Designing a nanobody against a Rhodoplanes elegans lysozyme inhibitor domain protein

The target is a C-type lysozyme inhibitor domain-containing protein from Rhodoplanes elegans.

Target sequence: MYITASAIVISLVVAAGAQEGQRLSCTGAMIEPTALAKTPQTIQVTVKSGNVSVDAGGKTTDARVVSNNTIQLKFEAGDLVGEYFHYTGQLFIIYPSGHLAQMTCSKK

Starting nanobody, numbered sequentially along the chain: QVQLQESGGGLVQAGGSLRLSCAASGNISNIGAYGWYRQAPGKEREFVAGILNSLTVYADSVKGRFTISRDNAKNTVYLQMNSLKPEDTAVYYCAAHDFKEAVLYWGQGTQVTVSS

All structures and outcomes described here are a model's predictions, plausible but untested by experiment.

Round 1 makes the edit L104Y in CDR3 of the binder, and the design scores far above the starting one. Leucine rests against target P33, while tyrosine keeps that contact and also reaches target I31. Elsewhere, the binder's framework residue Y37 gains a hydrogen bond to the backbone of target G98. A flat ring suits these nonpolar side chains, though the contacts do not establish which change accounts for the gain. This design becomes the reference, the best so far and the base for further edits.

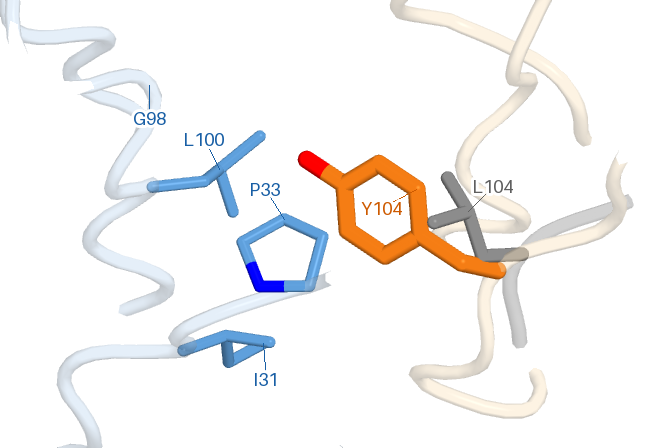
L104Y beside target I31, P33, G98 and L100, with the old side chain in gray, the new one in orange and target residues in blue. Only one of the repeated predictions is pictured each time, with dashes for its possible hydrogen bonds; the text counts only contacts that most of the models share.

Round 2 tries A102V, also in CDR3, and predicted binding is essentially unchanged. Both residues form a backbone hydrogen bond to target K38, an interaction that needs no particular side chain. Valine adds a contact with target Q102 to no evident benefit, and the reference keeps alanine.

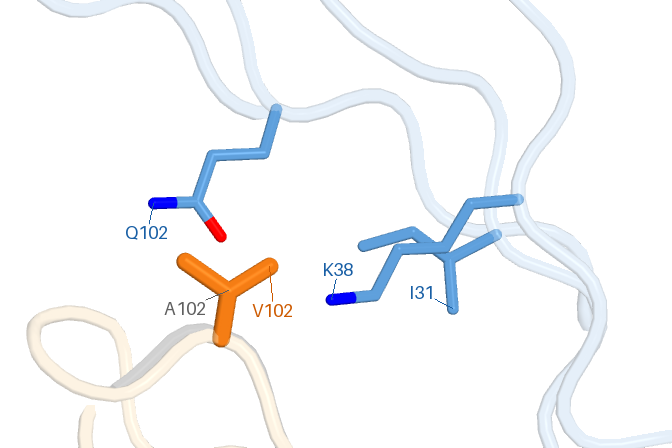
A102V with target I31, K38 and Q102.

In round 3, the CDR2 edit V57I ranks better than the reference. Valine sits against target V81, I94 and P96. Isoleucine retains these partners and extends to L80 and Y95. Its extra carbon probably fills this hydrophobic patch more completely while preserving the branched shape of valine. The edit is carried forward.

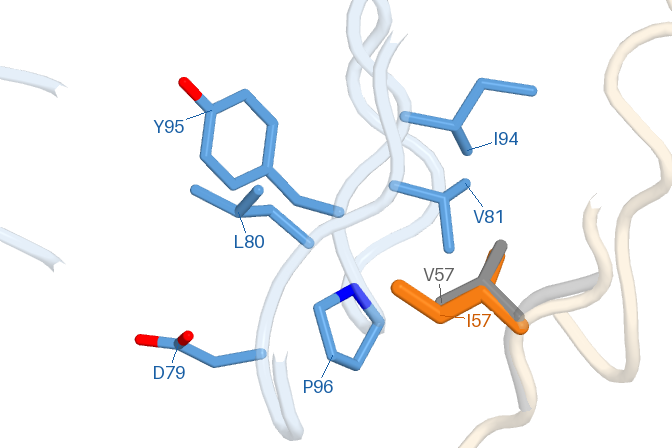
V57I among target L80, V81, I94, Y95 and P96.

Round 4 combines N53Y/L55M/I57V in CDR2, and the result scores far below the reference. Asparagine 53 hydrogen-bonds to target E83, whereas tyrosine gives up that bond and lies against target F85. Methionine 55 shifts away from target V66 toward G82 and E83, and valine 57 lets go of target L80 and Y95. The binder's unedited L52 also loses touch with target V81 and E83. Both polar and nonpolar contacts suffer, so no single edit can be blamed, and none is kept.

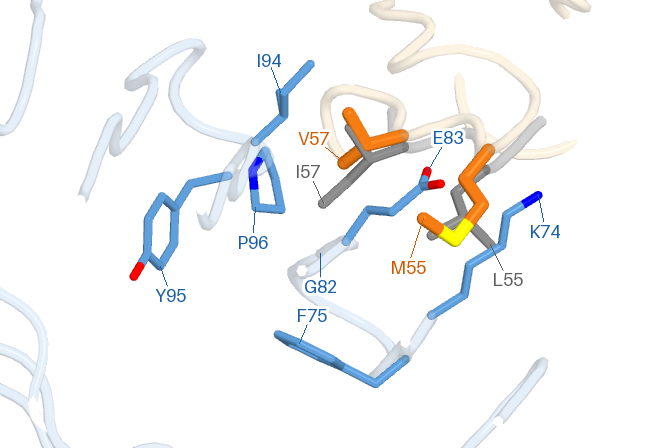
The L55M and I57V edits near target K74, G82, E83, I94, Y95 and P96.

With L52N/Y58W/Y104R, round 5 yields what is expected to be a much weaker binder. In CDR2, leucine 52 spans target V81, G82, E83, F92 and I94, but the polar asparagine touches only E83, and binder N53 loses its bond to that residue. Position 58 merely grazes target P96 with either ring. Arginine 104 trades nonpolar contact for hydrogen bonds to the target backbone at E32, P33 and A35. Lost hydrophobic coverage is a plausible cause, although the edits are not separated. The reference stands.

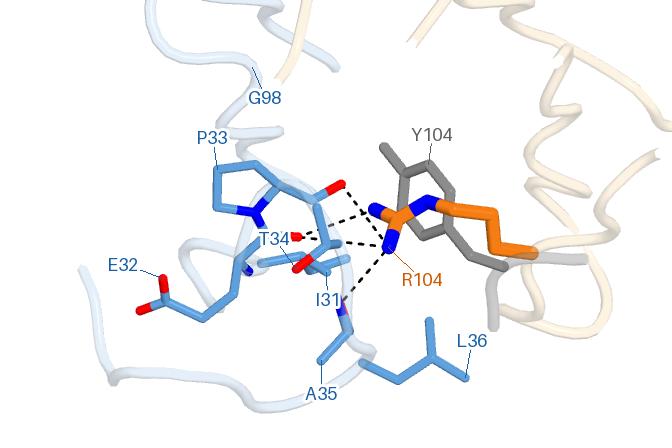
The Y104R edit beside target I31, E32, P33, T34 and A35.

Round 6 introduces H97M in CDR3, and predicted binding is reduced. Histidine lies against target L100 and hydrogen-bonds to target Q102. Methionine preserves only the L100 contact, which suggests that this position benefits from a group able to pair with the glutamine. The edit is dropped.

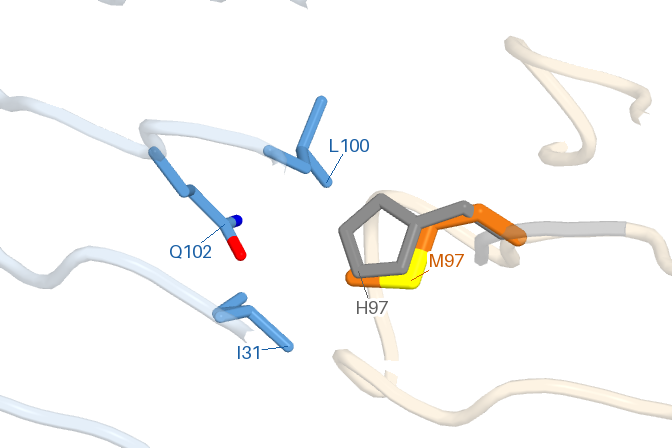
H97M with target I31, L100 and Q102.

Round 7 tests Y104T, which scores about level with the reference. Threonine still touches target P33 but falls short of I31. The binder's H97 picks up I31 instead, while its Y37 loses contact with P33. A ring at 104 is evidently dispensable, perhaps because a neighbor can cover part of the same surface. Tyrosine stays.

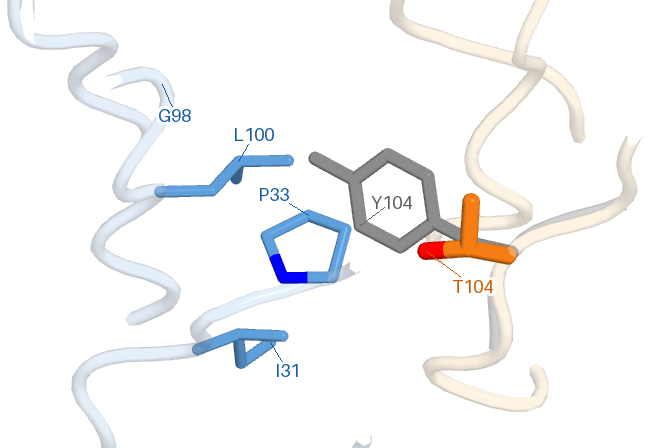
Y104T near target I31, P33, G98 and L100.

In round 8, L55Y/F99I/Y104M ranks far worse. In the reference, leucine 55 fits among target V66, K74 and V81, phenylalanine 99 of CDR3 leans on target F92, and tyrosine 104 covers target I31 and P33. The model cannot place the variant on the target reliably, so there are no new contacts to explain the result. All three edits are discarded.

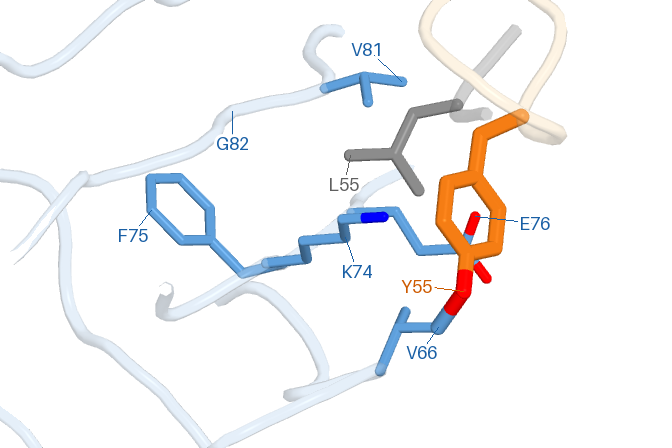
The L55Y edit with target V66, K74, F75, E76 and V81.

Round 9 makes Y104I and leaves predicted binding about the same. Like threonine, isoleucine meets target P33 without reaching I31. Binder H97 now also touches P33 but loses its hydrogen bond to target Q102, and binder Y37 loses its bond to target G98. Neither bond is therefore indispensable here. The contacts do not explain why isoleucine matches tyrosine when the original leucine falls so far short. The reference is retained.

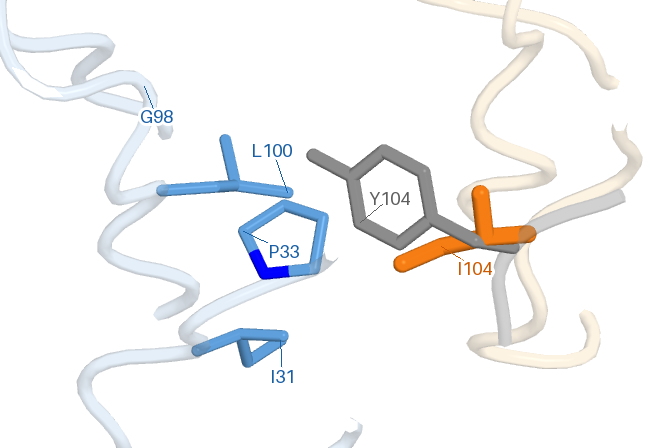
Y104I near target I31, P33, G98 and L100.

Round 10 brings together N53S/H97Y/F99G, and predicted binding is improved. Serine 53 hydrogen-bonds to both K74 and E83 of the target, where asparagine bonds only to E83. Backbone atoms of binder residues 53, 54 and 55 now engage E83 too. In CDR3, tyrosine 97 keeps the bond to target Q102 and spreads beyond L100 to I31 and F92. Glycine 99 gives up the phenylalanine's contact with F92 but holds its backbone bond to Q102.

One reading is that removing a ring at 99 makes room for a larger ring at 97, while the small serine lets CDR2 settle closer. The credit belongs to the set, which is carried into the new reference.

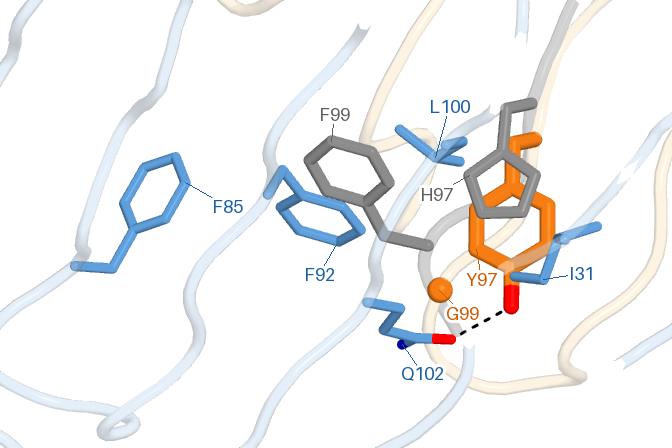
The H97Y and F99G edits with target I31, F92, L100 and Q102.

Round 11 applies S54D/I57V/Y58T to CDR2, and the design scores below the reference. Aspartate 54 replaces serine's hydrogen bond to target K74 with a salt bridge but loses the backbone bond to target E83. Valine 57 again withdraws from target L80 and Y95, and threonine 58 makes no lasting contact. Binder Y37 also parts from target P33, T34 and G98. The shorter side chain at 57 is a likely contributor, given round 3. The edits are set aside.

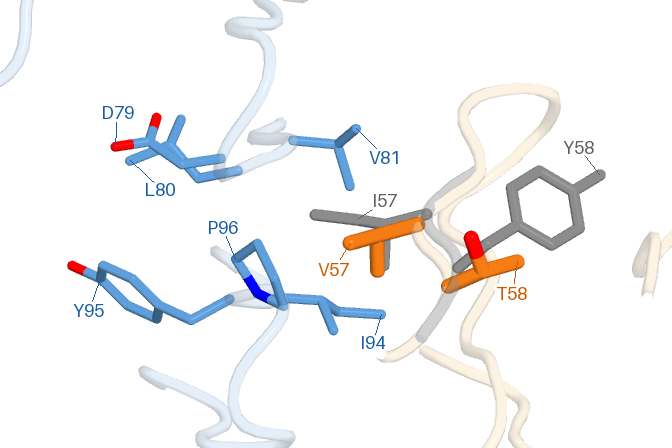
The I57V and Y58T edits near target L80, V81, I94, Y95 and P96.

Round 12 tries S53D, and the ranking barely moves. Serine's hydroxyl bonds to target K74 and E83. Aspartate forms a salt bridge with K74 and keeps the backbone bond to E83, but brings its negative charge close to that glutamate. Attraction and repulsion may roughly cancel. Serine remains.

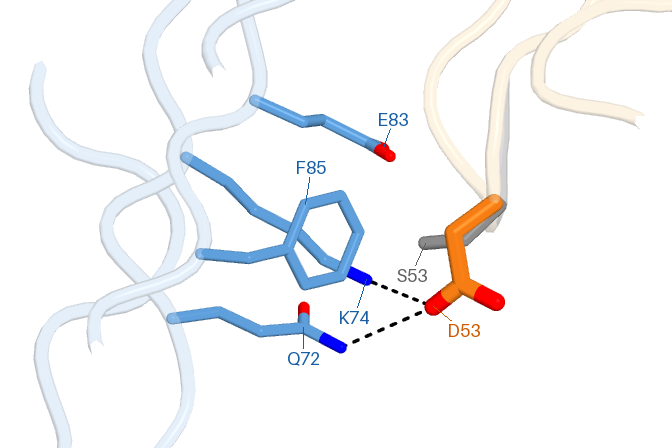
S53D beside target Q72, K74, E83 and F85.

For S54D/G99A/A102R in round 13, predicted binding is on a par with the reference. Aspartate 54 again pairs with target K74, while binder residues 53 and 54 lose their hydrogen bonds to target E83. Alanine 99 adds contact with target F92 and arginine 102 with target Q102, each keeping its backbone bond. Gains and losses may offset each other, or each may be minor. Nothing is carried forward.

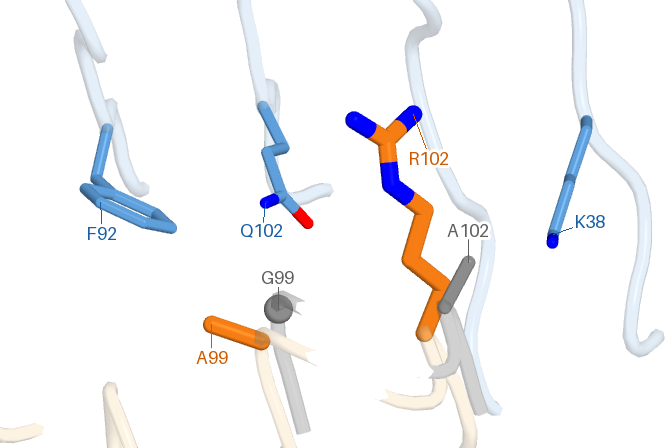
The G99A and A102R edits with target K38, F92 and Q102.

Round 14 makes L52F/Y97E/A102V, and the variant is expected to be a far weaker binder. No reliable bound arrangement emerges, so only the old contacts offer clues. Phenylalanine may be too bulky for leucine's place among target V81, F92 and I94, and glutamate puts a charge where tyrosine covers target I31, F92 and L100. Since A102V alone is neutral in round 2, suspicion falls on the other two edits. The reference is unchanged.

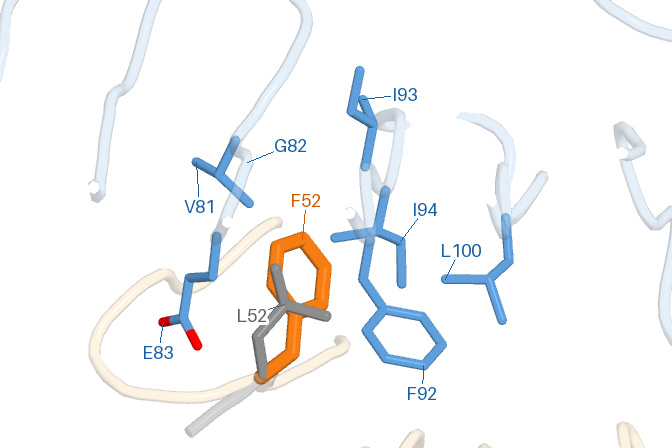
The L52F edit, with the variant laid onto the reference's pose, among target V81, G82, E83, F92 and I94.

In round 15, I57Y scores far below the reference. Tyrosine retains target V81, I94 and P96, touches D79 and hydrogen-bonds to the backbone of G78, but abandons L80 and Y95. The binder's framework loosens too, with F47 leaving target P96 and S97, and Y37 leaving target T34. The long ring seems to shift the nanobody on the target, at a cost that new hydrogen bonds do not repay. Isoleucine stays.

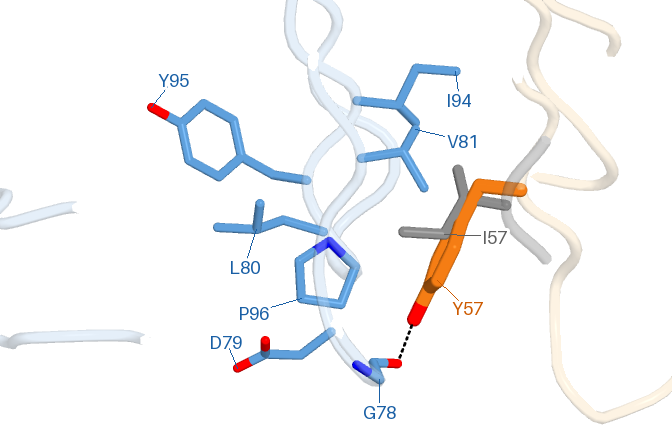
I57Y with target G78, D79, L80, V81, I94, Y95 and P96.

Round 16 tests I57V on its own, and it ranks worse. Contact with target L80 and Y95 disappears, and the binder's framework residues Y37 and R45 lose contacts at target P33, T34 and G98. The result mirrors round 3 and supports the inference that valine underfills this patch. The edit is not kept.

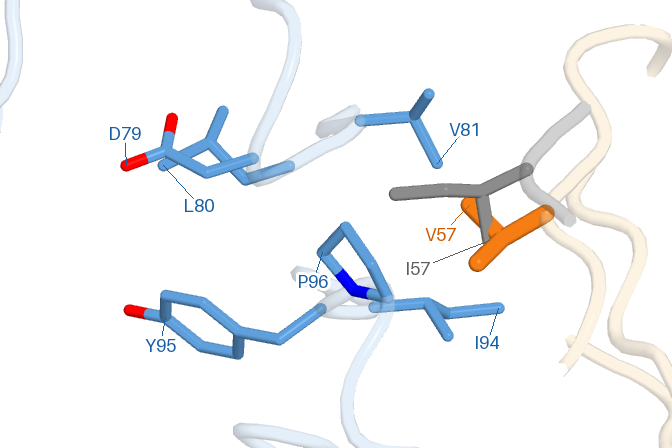
I57V among target L80, V81, I94, Y95 and P96.

Round 17 combines G50S/L55M/Y97Q, and predicted binding is sharply reduced. In CDR2, serine 50 firms up glycine's marginal contact with target I94, methionine 55 exchanges target F75 for E76, and binder S53 loses its bond to target K74. Glutamine 97 touches only target L100, surrendering I31, F92 and the bond to Q102. That is the most conspicuous loss, though the other edits may share responsibility. The reference holds.

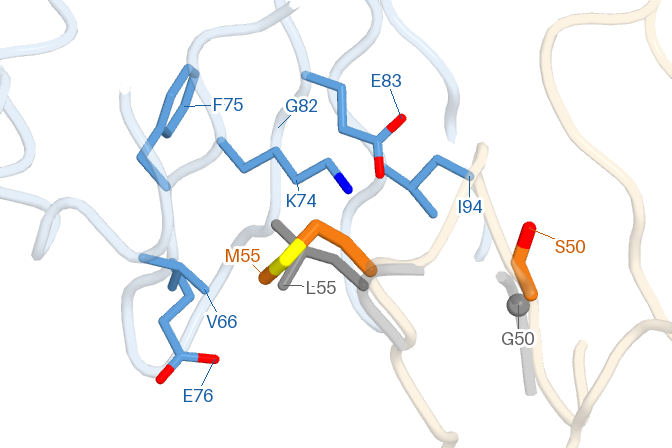
The G50S and L55M edits near target V66, K74, F75, E76, E83 and I94.

Round 18 makes Y104G, which ranks far worse and is not adopted. Tyrosine in this reference covers target I31, P33 and L100, whereas glycine only brushes target L36. Binder Y37 and R45 lose target T34, and binder L52 loses target F92. With threonine and isoleucine tolerated in an earlier reference, the likely problem is the absence of any side chain to meet P33, perhaps compounded by a more flexible backbone.

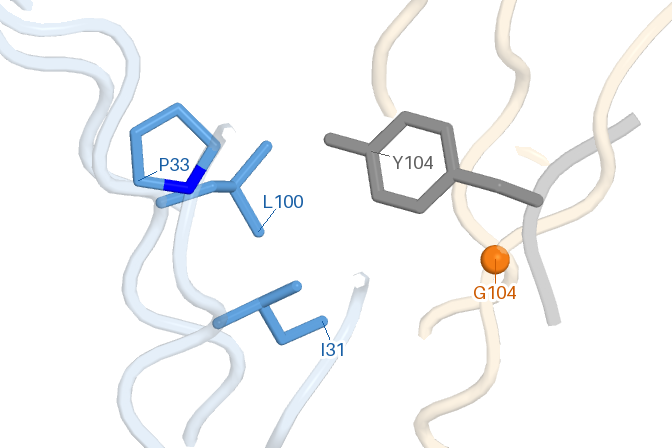
Y104G with target I31, P33 and L100.

The best design overall is the reference from round 10, which carries N53S/V57I/H97Y/F99G/L104Y. It scores far above the starting nanobody, and its interface is modelled with confidence.

Final sequence: QVQLQESGGGLVQAGGSLRLSCAASGNISNIGAYGWYRQAPGKEREFVAGILSSLTIYADSVKGRFTISRDNAKNTVYLQMNSLKPEDTAVYYCAAYDGKEAVYYWGQGTQVTVSS

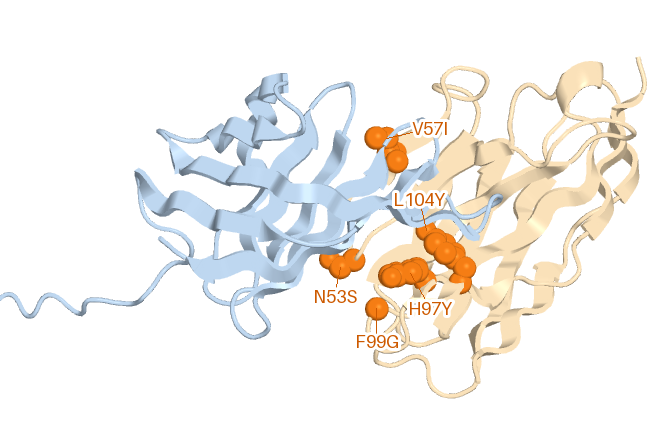
The whole final complex, with the target in pale blue, the binder in pale orange and side chains that differ from the start as orange spheres.

Against this target, the predictions favor closely fitted nonpolar side chains over the strands that bear V81, F92 and I94. The clearest preference is isoleucine at binder position 57, where valine appears too small and tyrosine too large. Leucines at 52 and 55 extend this coverage, and every variant replacing either fares much worse, though always alongside other edits. At target K74 and E83, the favored design uses small hydrogen-bonding residues, serines at binder 53 and 54. Aspartate there brings no predicted gain in the variants tried.

In CDR3, the predictions favor tyrosine at 97 to cover target I31, F92 and L100 and bond to Q102, together with a small residue at 99. Binder positions 99 and 102 form backbone bonds, and 102 accepts varied side chains. Position 104 needs a side chain against target P33, with tyrosine, threonine and isoleucine comparable, and leucine and glycine much poorer. The framework residues Y37, R45, F47 and W106 complete the interface along the target loops at P33 to T34 and P96 to G98. The changes to avoid are those that empty or overfill the nonpolar patches, or give up their coverage for extra polar bonds.